Designing an antibody Fv against a helical face of an ESAT-6-like protein

The binder covers a helical surface of an ESAT-6-like protein from Amedibacillus dolichus, where hydrophobic side chains lie among charged ones. Every structure and effect reported here comes from computer prediction, not measurement.

Target: MIIQVEPQKLEQGALRIEQQSSLYEKSYQRLLQNVEAMQKGWQGKDNQAFTAQIEGFRKDFIQMHDLMLEYAAFLRLGANLYRKTQEERTMQARRLAN

Starting Fv: VH: QVQLQQSGAELSKPGASVKMSCKASGYNISFRAMHWIKQRPGQGLEWIGYIDLLRRATEYNQNFKDKATLTADKSSSTAYMELSSLTSEDSAVYYCARGDKPLDYWGQGTTLTVSS VL: DIQLTQSPSSLAVSAGDNVTMSCKSSQSLPNPNGLIDALAWYQQKPGQSPKLLIYWAAIRASGVPDRFTGSGSGTDFTLTISRVQVEDLAIYYCHQYRSPWTFGGGTKLEIK

Backbone model:
Amino acid sequence: MIIQVEPQKLEQGALRIEQQSSLYEKSYQRLLQNVEAMQKGWQGKDNQAFTAQIEGFRKDFIQMHDLMLEYAAFLRLGANLYRKTQEERTMQARRLAN
Amino acid sequence: QVQLQQSGAELSKPGASVKMSCKASGYNISFRAMHWIKQRPGQGLEWIGYIDLLRRATEYNQNFKDKATLTADKSSSTAYMELSSLTSEDSAVYYCARGDKPLDYWGQGTTLTVSS
Amino acid sequence: DIQLTQSPSSLAVSAGDNVTMSCKSSQSLPNPNGLIDALAWYQQKPGQSPKLLIYWAAIRASGVPDRFTGSGSGTDFTLTISRVQVEDLAIYYCHQYRSPWTFGGGTKLEIK
Repeated sequence: MIIQVEPQKLEQGALRIEQQSSLYEKSYQRLLQNVEAMQKGWQGKDNQAFTAQIEGFRKDFIQMHDLMLEYAAFLRLGANLYRKTQEERTMQARRLAN
Repeated sequence: QVQLQQSGAELSKPGASVKMSCKASGYNISFRAMHWIKQRPGQGLEWIGYIDLLRRATEYNQNFKDKATLTADKSSSTAYMELSSLTSEDSAVYYCARGDKPLDYWGQGTTLTVSS
Repeated sequence: DIQLTQSPSSLAVSAGDNVTMSCKSSQSLPNPNGLIDALAWYQQKPGQSPKLLIYWAAIRASGVPDRFTGSGSGTDFTLTISRVQVEDLAIYYCHQYRSPWTFGGGTKLEIK
């Protein structure tokens, strides 16, 4: 089996995920701010139910953003490992050629 | 540019309380955790706790649960730490630091001296 | 609580040397998925606040020279500084960020 992985493609994928996670974070922050503004104009027991539902969405948004960042980090660590392996094989090839 | 500007040095007596501040700029304090770290002279770093307005969470090192109280004010973009029942062991530099994962930005530190 | 033990506590080397220092955790540091170790390294130069060098055990923070390398997994982690320079004089701390957060005791690097 021949495994050919380009570290640059892993790093490019990580960068794209980091960029998407930033856009995702800005979007849900804006949504949460708008919902909080709506809450201030709404009184009573219905507000308590709405607040509980909003809290559920908050946790989901945060969890997804965290997952995106961890996956990007995983890709970067994979690129680091593959690059180190390539350098070790190159140094062994140079020693044999000498 | 993210910056954390801490309040000035404090001189206090044993048994008193002190409240120090950490003013954040360059980002929205509501969306990142703020940690506090203690460093006694010639000693290492000791994690005190964090406040995270997004996750609505505050967590303390067990050693500081009865010593430190962490709060934050969105409107002034400022985090606070209050230390109570001061002793000479509380004399240290105290740092605030931002981070959801690693602590990527640190304040300059606030020196607290507790002397009789 | 997860305890971090750093060794050596101090070392002195000549400029240009390669340096390796260790951070060992009392428990494995996997993320919930067991793929990424929640470990960071900080540099604290005399009179300064700590500065982030490495996170997730091996990812270099922005602006950190590539002569700083983090490695290891599970419970055994290493910071390597190749071609040490005079400005690398500092205390180096490891840090784990699974609750509760803890720091290692530090490794002091001096340049002869």

Numbering is sequential along each chain. Binder residues are marked VH or VL, and unmarked residues belong to the target.

Initially, VH F31 rests on Q29 and Q33, and VH L54 and VH R55 on I62. Salt bridges join VH R32 to E25, VH R55 to D66 and VH R56 to E55. VL I36, VL W56 and VL I59 cover the stretch from E70 to L77. Each trial is compared with the baseline, the best design so far.

Trial 1. What does VH R55Y + VH R56Q do in CDR-H2?

Result: It is expected to reduce affinity sharply, and no reliable pose emerges. Neutral side chains cannot keep the salt bridges to D66 and E55, which probably outweighs any relief from having VH R56 no longer sit near the positive R58.

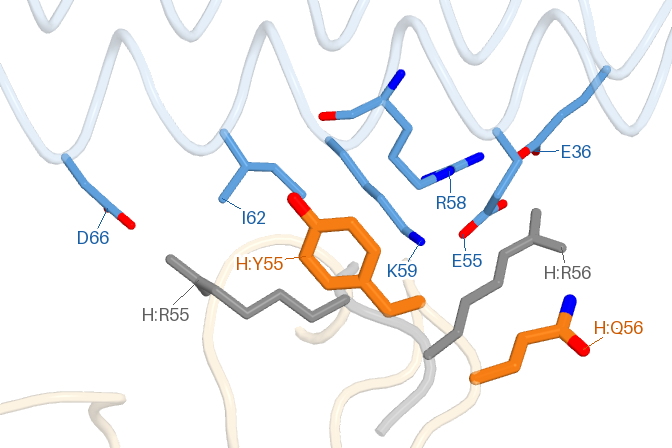
VH R55Y + VH R56Q overlaid on the baseline pose near E55, R58, I62 and D66, with old side chains gray, new ones orange and target residues blue. Dashes in these pictures mark polar contacts in a single prediction; a bond that most other predictions lack is treated as absent in the text.

Trial 2. How does VH N28D + VL P32S + VL I36L fare?

Result: The trio is expected to enhance affinity and becomes the baseline. VL L36 keeps E70 and F74 but trades L77 for A73. VL S32 now grazes E70, VH D28 still only brushes Q33, and VH K101 gains a salt bridge to E70. No single mutation can be credited.

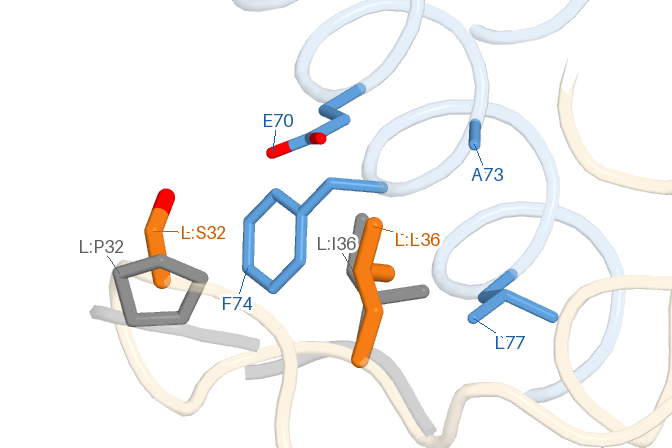
VL I36L + VL P32S beside E70, A73, F74 and L77.

Trial 3. What follows from VH L54M + VL W56L?

Result: Affinity is expected to fall. The methionine reaches beyond I62 to Y28, L32 and R58, but VL L56 loses E70 and scarcely meets A73. The backbone hydrogen bond from VL A58 to N80 also goes. Losing the broad tryptophan ring may cost more than methionine adds.

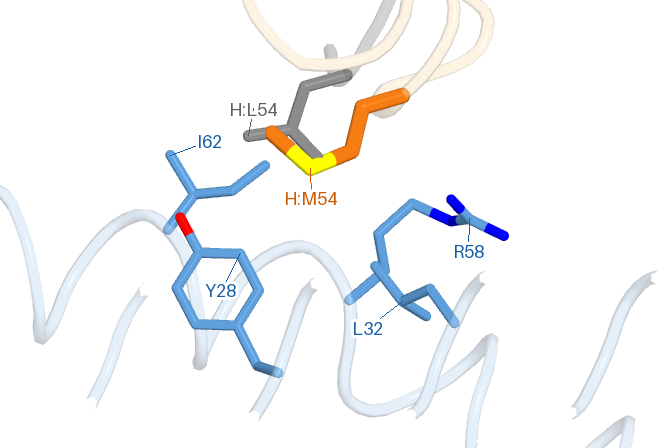
VH L54M among Y28, L32, R58 and I62.

Trial 4. Does VH D28F + VL L36R help?

Result: A large drop in affinity is expected, and the model cannot place the binder with confidence. VH D28 hardly touched the target, so suspicion falls on the arginine, which brings a charge to where leucine lay against nonpolar A73 and F74.

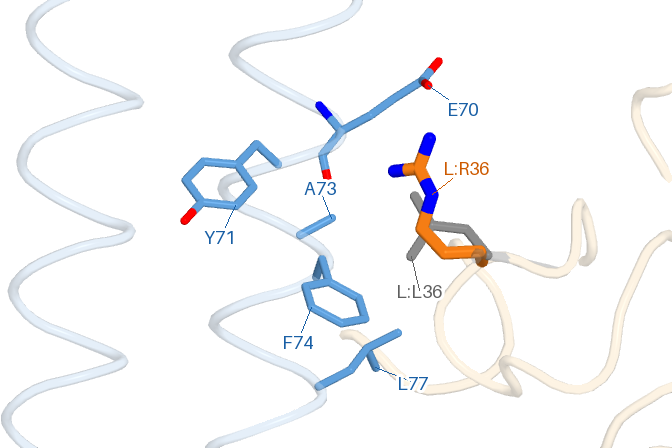
VL L36R overlaid on the baseline pose near E70, A73, F74 and L77.

Trial 5. What about VH R55Q + VL W56A?

Result: This pair is expected to reduce affinity greatly, leaving the pose uncertain. Glutamine cannot form a salt bridge with D66, and alanine offers little of the surface that tryptophan laid over E70 and A73. Either loss could be responsible.

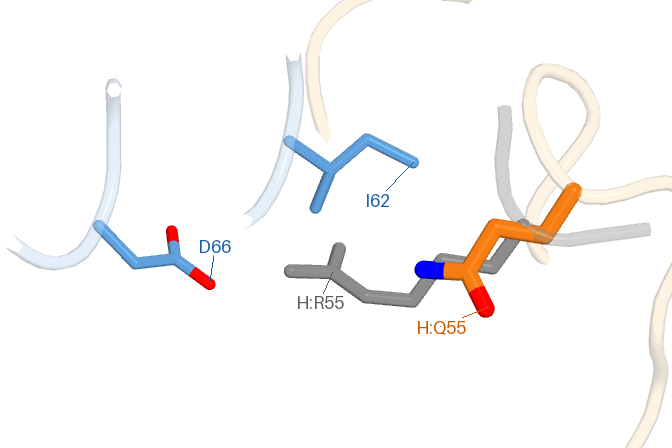
VH R55Q overlaid on the baseline pose near I62 and D66.

Trial 6. Where does VH F31S + VH L54V + VL W56N lead?

Result: Expected affinity falls steeply, with no dependable pose. Three hydrophobic side chains shrink together, probably stripping away packing at Y28, Q29 and L32, at I62, and at A73.

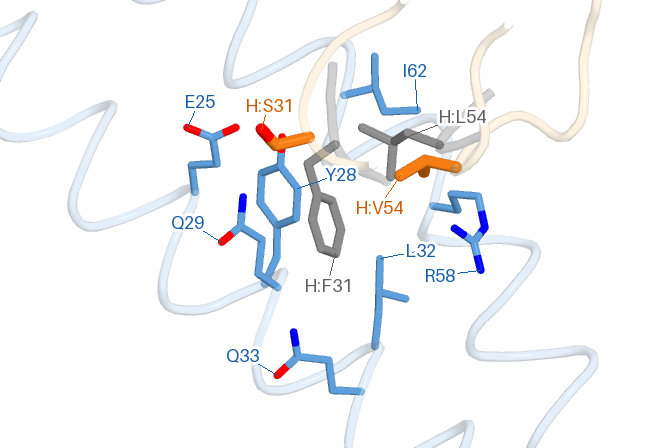
VH F31S + VH L54V overlaid on the baseline pose near Y28, Q29, L32 and I62.

Trial 7. How does VH R55A + VL L36I compare?

Result: It is expected to reduce affinity. Alanine gives up the D66 salt bridge and only skims K59 and I62, while the restored isoleucine moves from A73 back to L77. The missing bridge is a plausible cause, but the reversion may contribute.

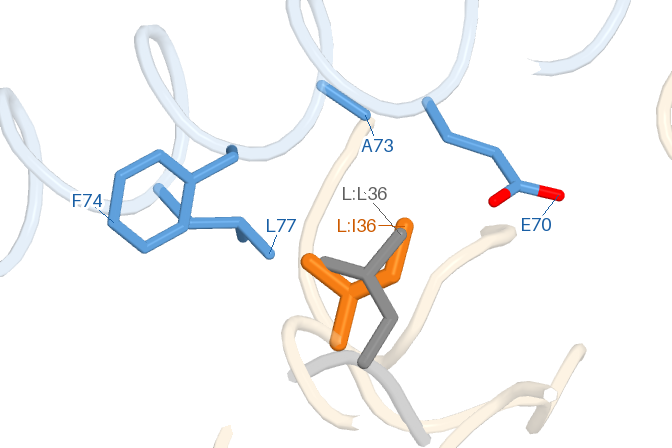
VL L36I beside E70, A73, F74 and L77.

Trial 8. What does VH F31Y + VH R32L do in CDR-H1?

Result: Lower affinity is expected. Tyrosine keeps Q29 and hydrogen-bonds to Q33 but leaves Y28 and L32, perhaps because its hydroxyl favors polar company. The leucine makes no lasting contact, so the E25 salt bridge disappears.

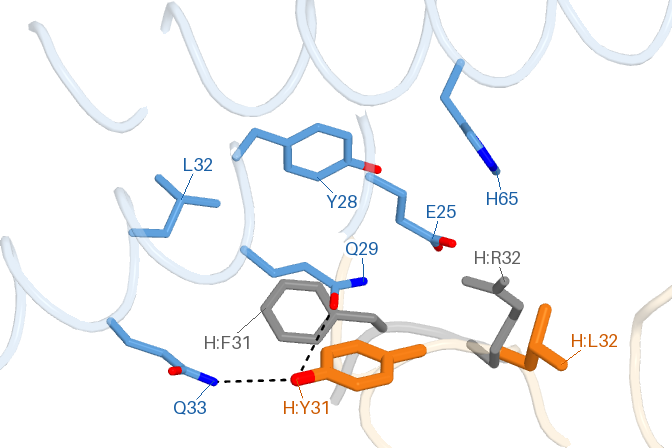
VH F31Y + VH R32L near E25, Y28, Q29, L32 and Q33.

Trial 9. And VH D28N + VH R32Y, in the same loop?

Result: These mutations are expected to reduce affinity. VH N28 brushes Q33 just as the aspartate did. VH Y32 offers E25 a hydrogen bond in place of a salt bridge, likely a poorer match for a carboxylate, and VH K101 loses its bridge to E70.

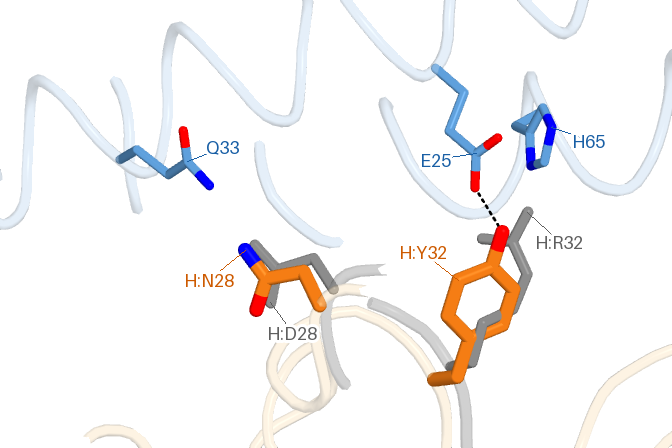
VH R32Y + VH D28N near E25, Q33 and H65.

Trial 10. What comes of VH S30A + VH K101G?

Result: The pair is expected to enhance affinity and is carried forward. Neither new residue holds a contact, and the salt bridges from the CDR-H3 lysine to D66 and E70 vanish. VL W56 also slips off E70. However, VH F31 gains E25 and F61, and VH L54 also reaches F61. The smaller CDR-H3 residue may let VH settle against this aromatic ring, though the alanine could play a part.

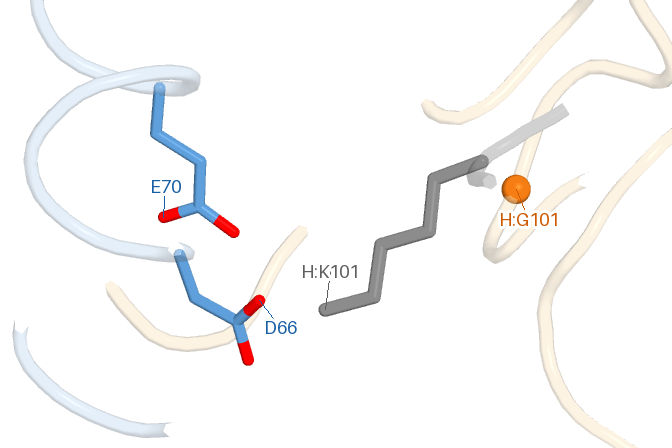
VH K101G near D66 and E70.

Trial 11. Is VH F31K + VL W56Y an improvement?

Result: It is expected to reduce affinity substantially. Tyrosine preserves the A73 contact, but lysine keeps only Q29, abandoning E25, Y28 and F61. VH L54 loses F61 too. New hydrogen bonds from VL S32 and VL N33 to E70 apparently cannot repay the lost packing.

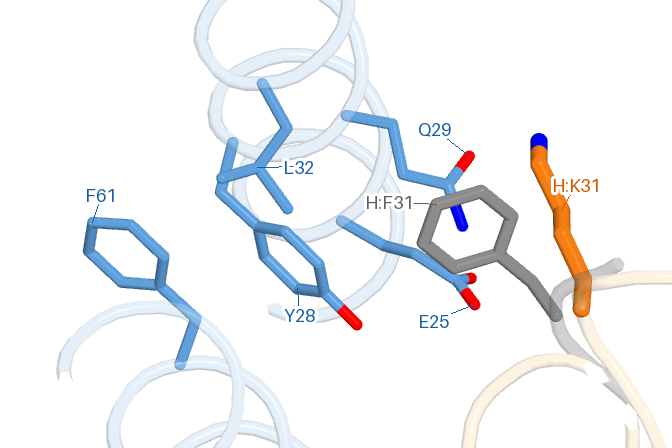
VH F31K near E25, Y28, Q29, L32 and F61.

Trial 12. What happens with VH F31T + VL Y55H + VL I59A?

Result: Much weaker binding is expected, and no convincing pose is found. Threonine is probably too small to span Y28 and F61, as is alanine to cover A73, R76 and L77. The framework residue VL Y55 had only glancing contacts.

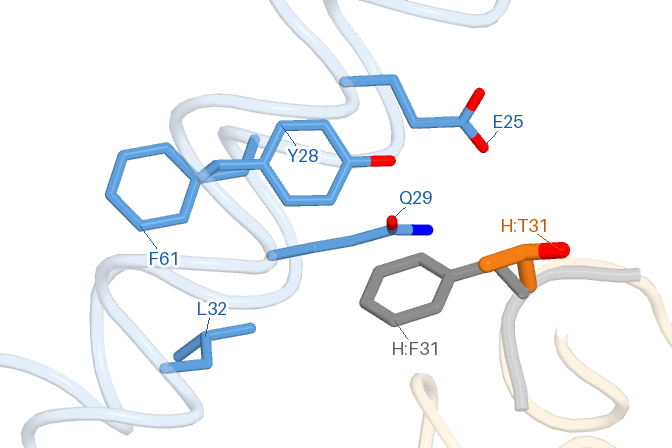
VH F31T overlaid on the baseline pose near E25, Y28, Q29 and F61.

Trial 13. How does VH L54V + VL S32Y perform?

Result: Expected affinity drops markedly. The tyrosine settles against E70, but the shorter valine holds only I62, and VH F31 loses E25 and F61. This suggests that the two VH side chains support each other at F61.

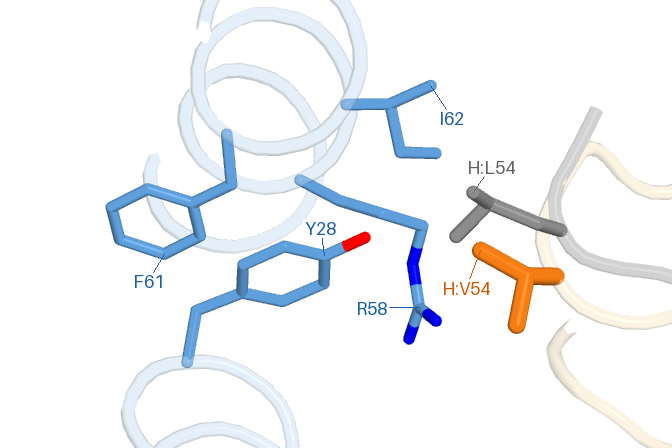
VH L54V near Y28, R58, F61 and I62.

Trial 14. What is the effect of VH F31Y + VH L54Y + VL N31P?

Result: The set is expected to reduce affinity severely and gives no trustworthy pose. Two tyrosines may crowd the patch around F61, and proline removes the hydrogen bond from VL N31 to E70.

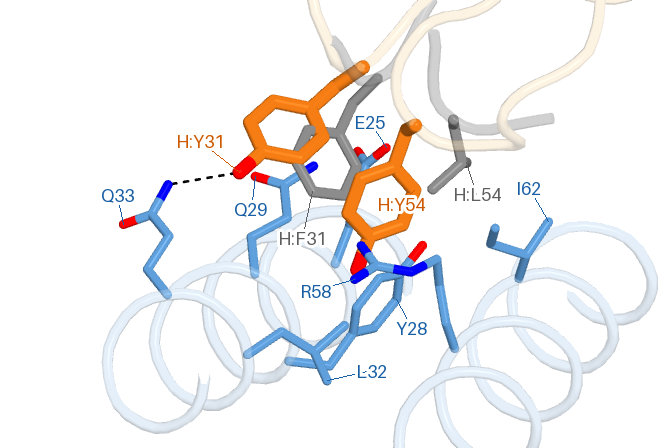
VH L54Y + VH F31Y near Y28, Q29, L32, R58 and I62.

Trial 15. How about VH D28H + VH R55N + VL L35M?

Result: A major loss of affinity is expected, with the binder's placement unresolved. VH D28 only grazed Q29, and methionine might preserve the packing of VL L35 on F74. The short, neutral asparagine, unable to bridge to D66, is the likeliest cause.

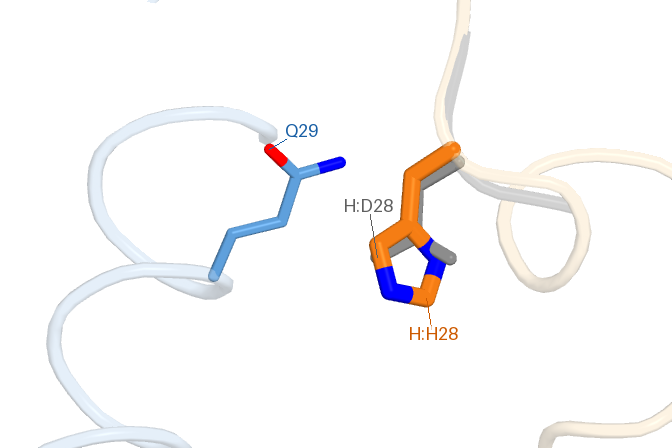
VH D28H overlaid on the baseline pose near Q29.

Trial 16. What do the mutations VH F31K + VH R32Y + VL S32K bring?

Result: They are expected to reduce affinity by a wide margin. VH K31 takes over the E25 salt bridge as VH Y32 loses contact, but the phenylalanine's packing on Y28, Q29 and F61 is gone. VL K32 merely brushes Q63. Relocating a charge seems no substitute for the ring.

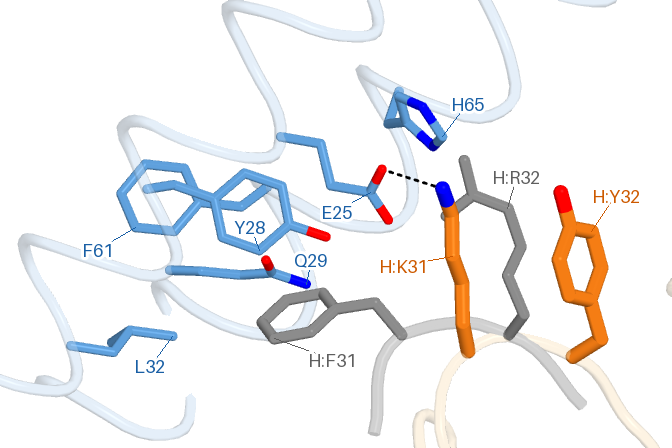
VH F31K + VH R32Y near E25, Y28, Q29 and F61.

Trial 17. How does the conservative pair VH R55K + VL L36I turn out?

Result: It is expected to reduce affinity strongly. Lysine still lies on I62 but misses D66, so arginine's reach and shape may matter as well as its charge. VL I36 meets F74 and L77 instead of A73, and both VH F31 and VH L54 lose F61.

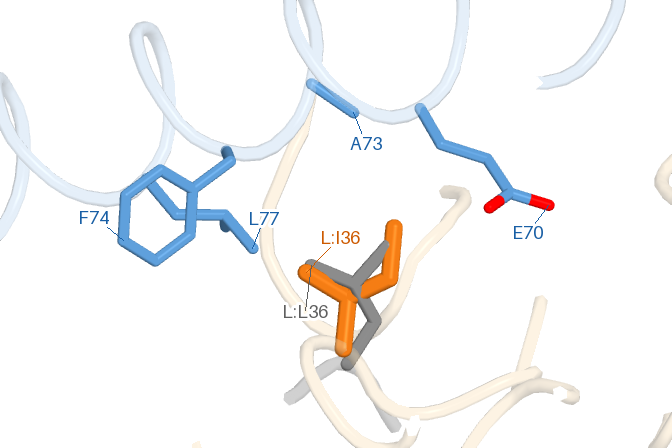
VL L36I near E70, A73, F74 and L77.

Trial 18. What does VH D52S + VL I59L achieve?

Result: Enhanced affinity is expected, making this the baseline. VL L59 covers A73, R76 and L77 as isoleucine did, and neither residue at VH 52 holds a contact. VL W56 regains E70, while VL A58 loses its hydrogen bond to N80. Removing a negative charge near an acidic surface may help, but the contacts do not clearly explain the gain.

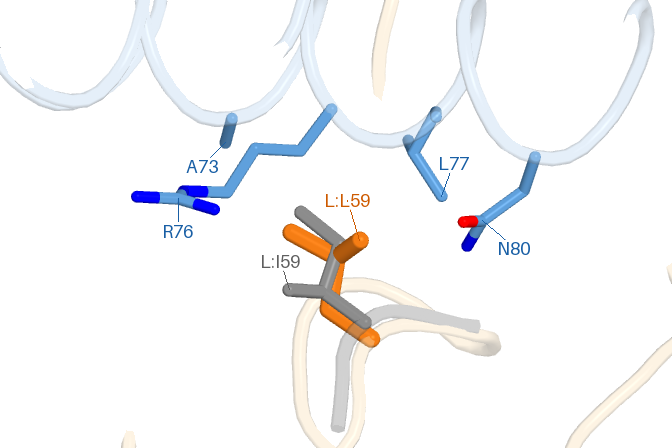
VL I59L beside A73, R76, L77 and N80.

The best design carries VH N28D + VH S30A + VH D52S + VH K101G and VL P32S + VL I36L + VL I59L. Its interface is confidently modelled, and it is expected to bind far more tightly than the starting Fv.

Final Fv: VH: QVQLQQSGAELSKPGASVKMSCKASGYDIAFRAMHWIKQRPGQGLEWIGYISLLRRATEYNQNFKDKATLTADKSSSTAYMELSSLTSEDSAVYYCARGDGPLDYWGQGTTLTVSS VL: DIQLTQSPSSLAVSAGDNVTMSCKSSQSLPNSNGLLDALAWYQQKPGQSPKLLIYWAALRASGVPDRFTGSGSGTDFTLTISRVQVEDLAIYYCHQYRSPWTFGGGTKLEIK

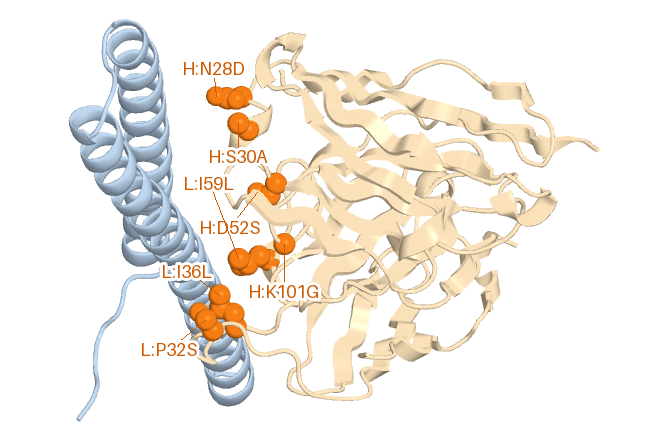
The final complex, with the target pale blue, the binder pale orange and the mutated side chains as orange spheres.

What does this target want? Every trial combined mutations, so preferences at single positions are inferences. The predictions favor phenylalanine at VH 31 and leucine at VH 54, together covering Y28, L32, F61 and I62. Around them, they favor arginines at VH 32, VH 55 and, on thinner evidence, VH 56, paired with E25, D66 and E55. On the VL side, they favor tryptophan at 56 and leucines at 36 and 59 over the stretch from E70 to L77, with VL N31 hydrogen-bonding to E70. Small, neutral residues appear to suit VH 52 and VH 101.

The predictions argue against shrinking the hydrophobic side chains, making them polar or charged, or replacing the arginines, even with lysine at VH 55. They also warn against chasing extra polar contacts at the expense of packing around F61.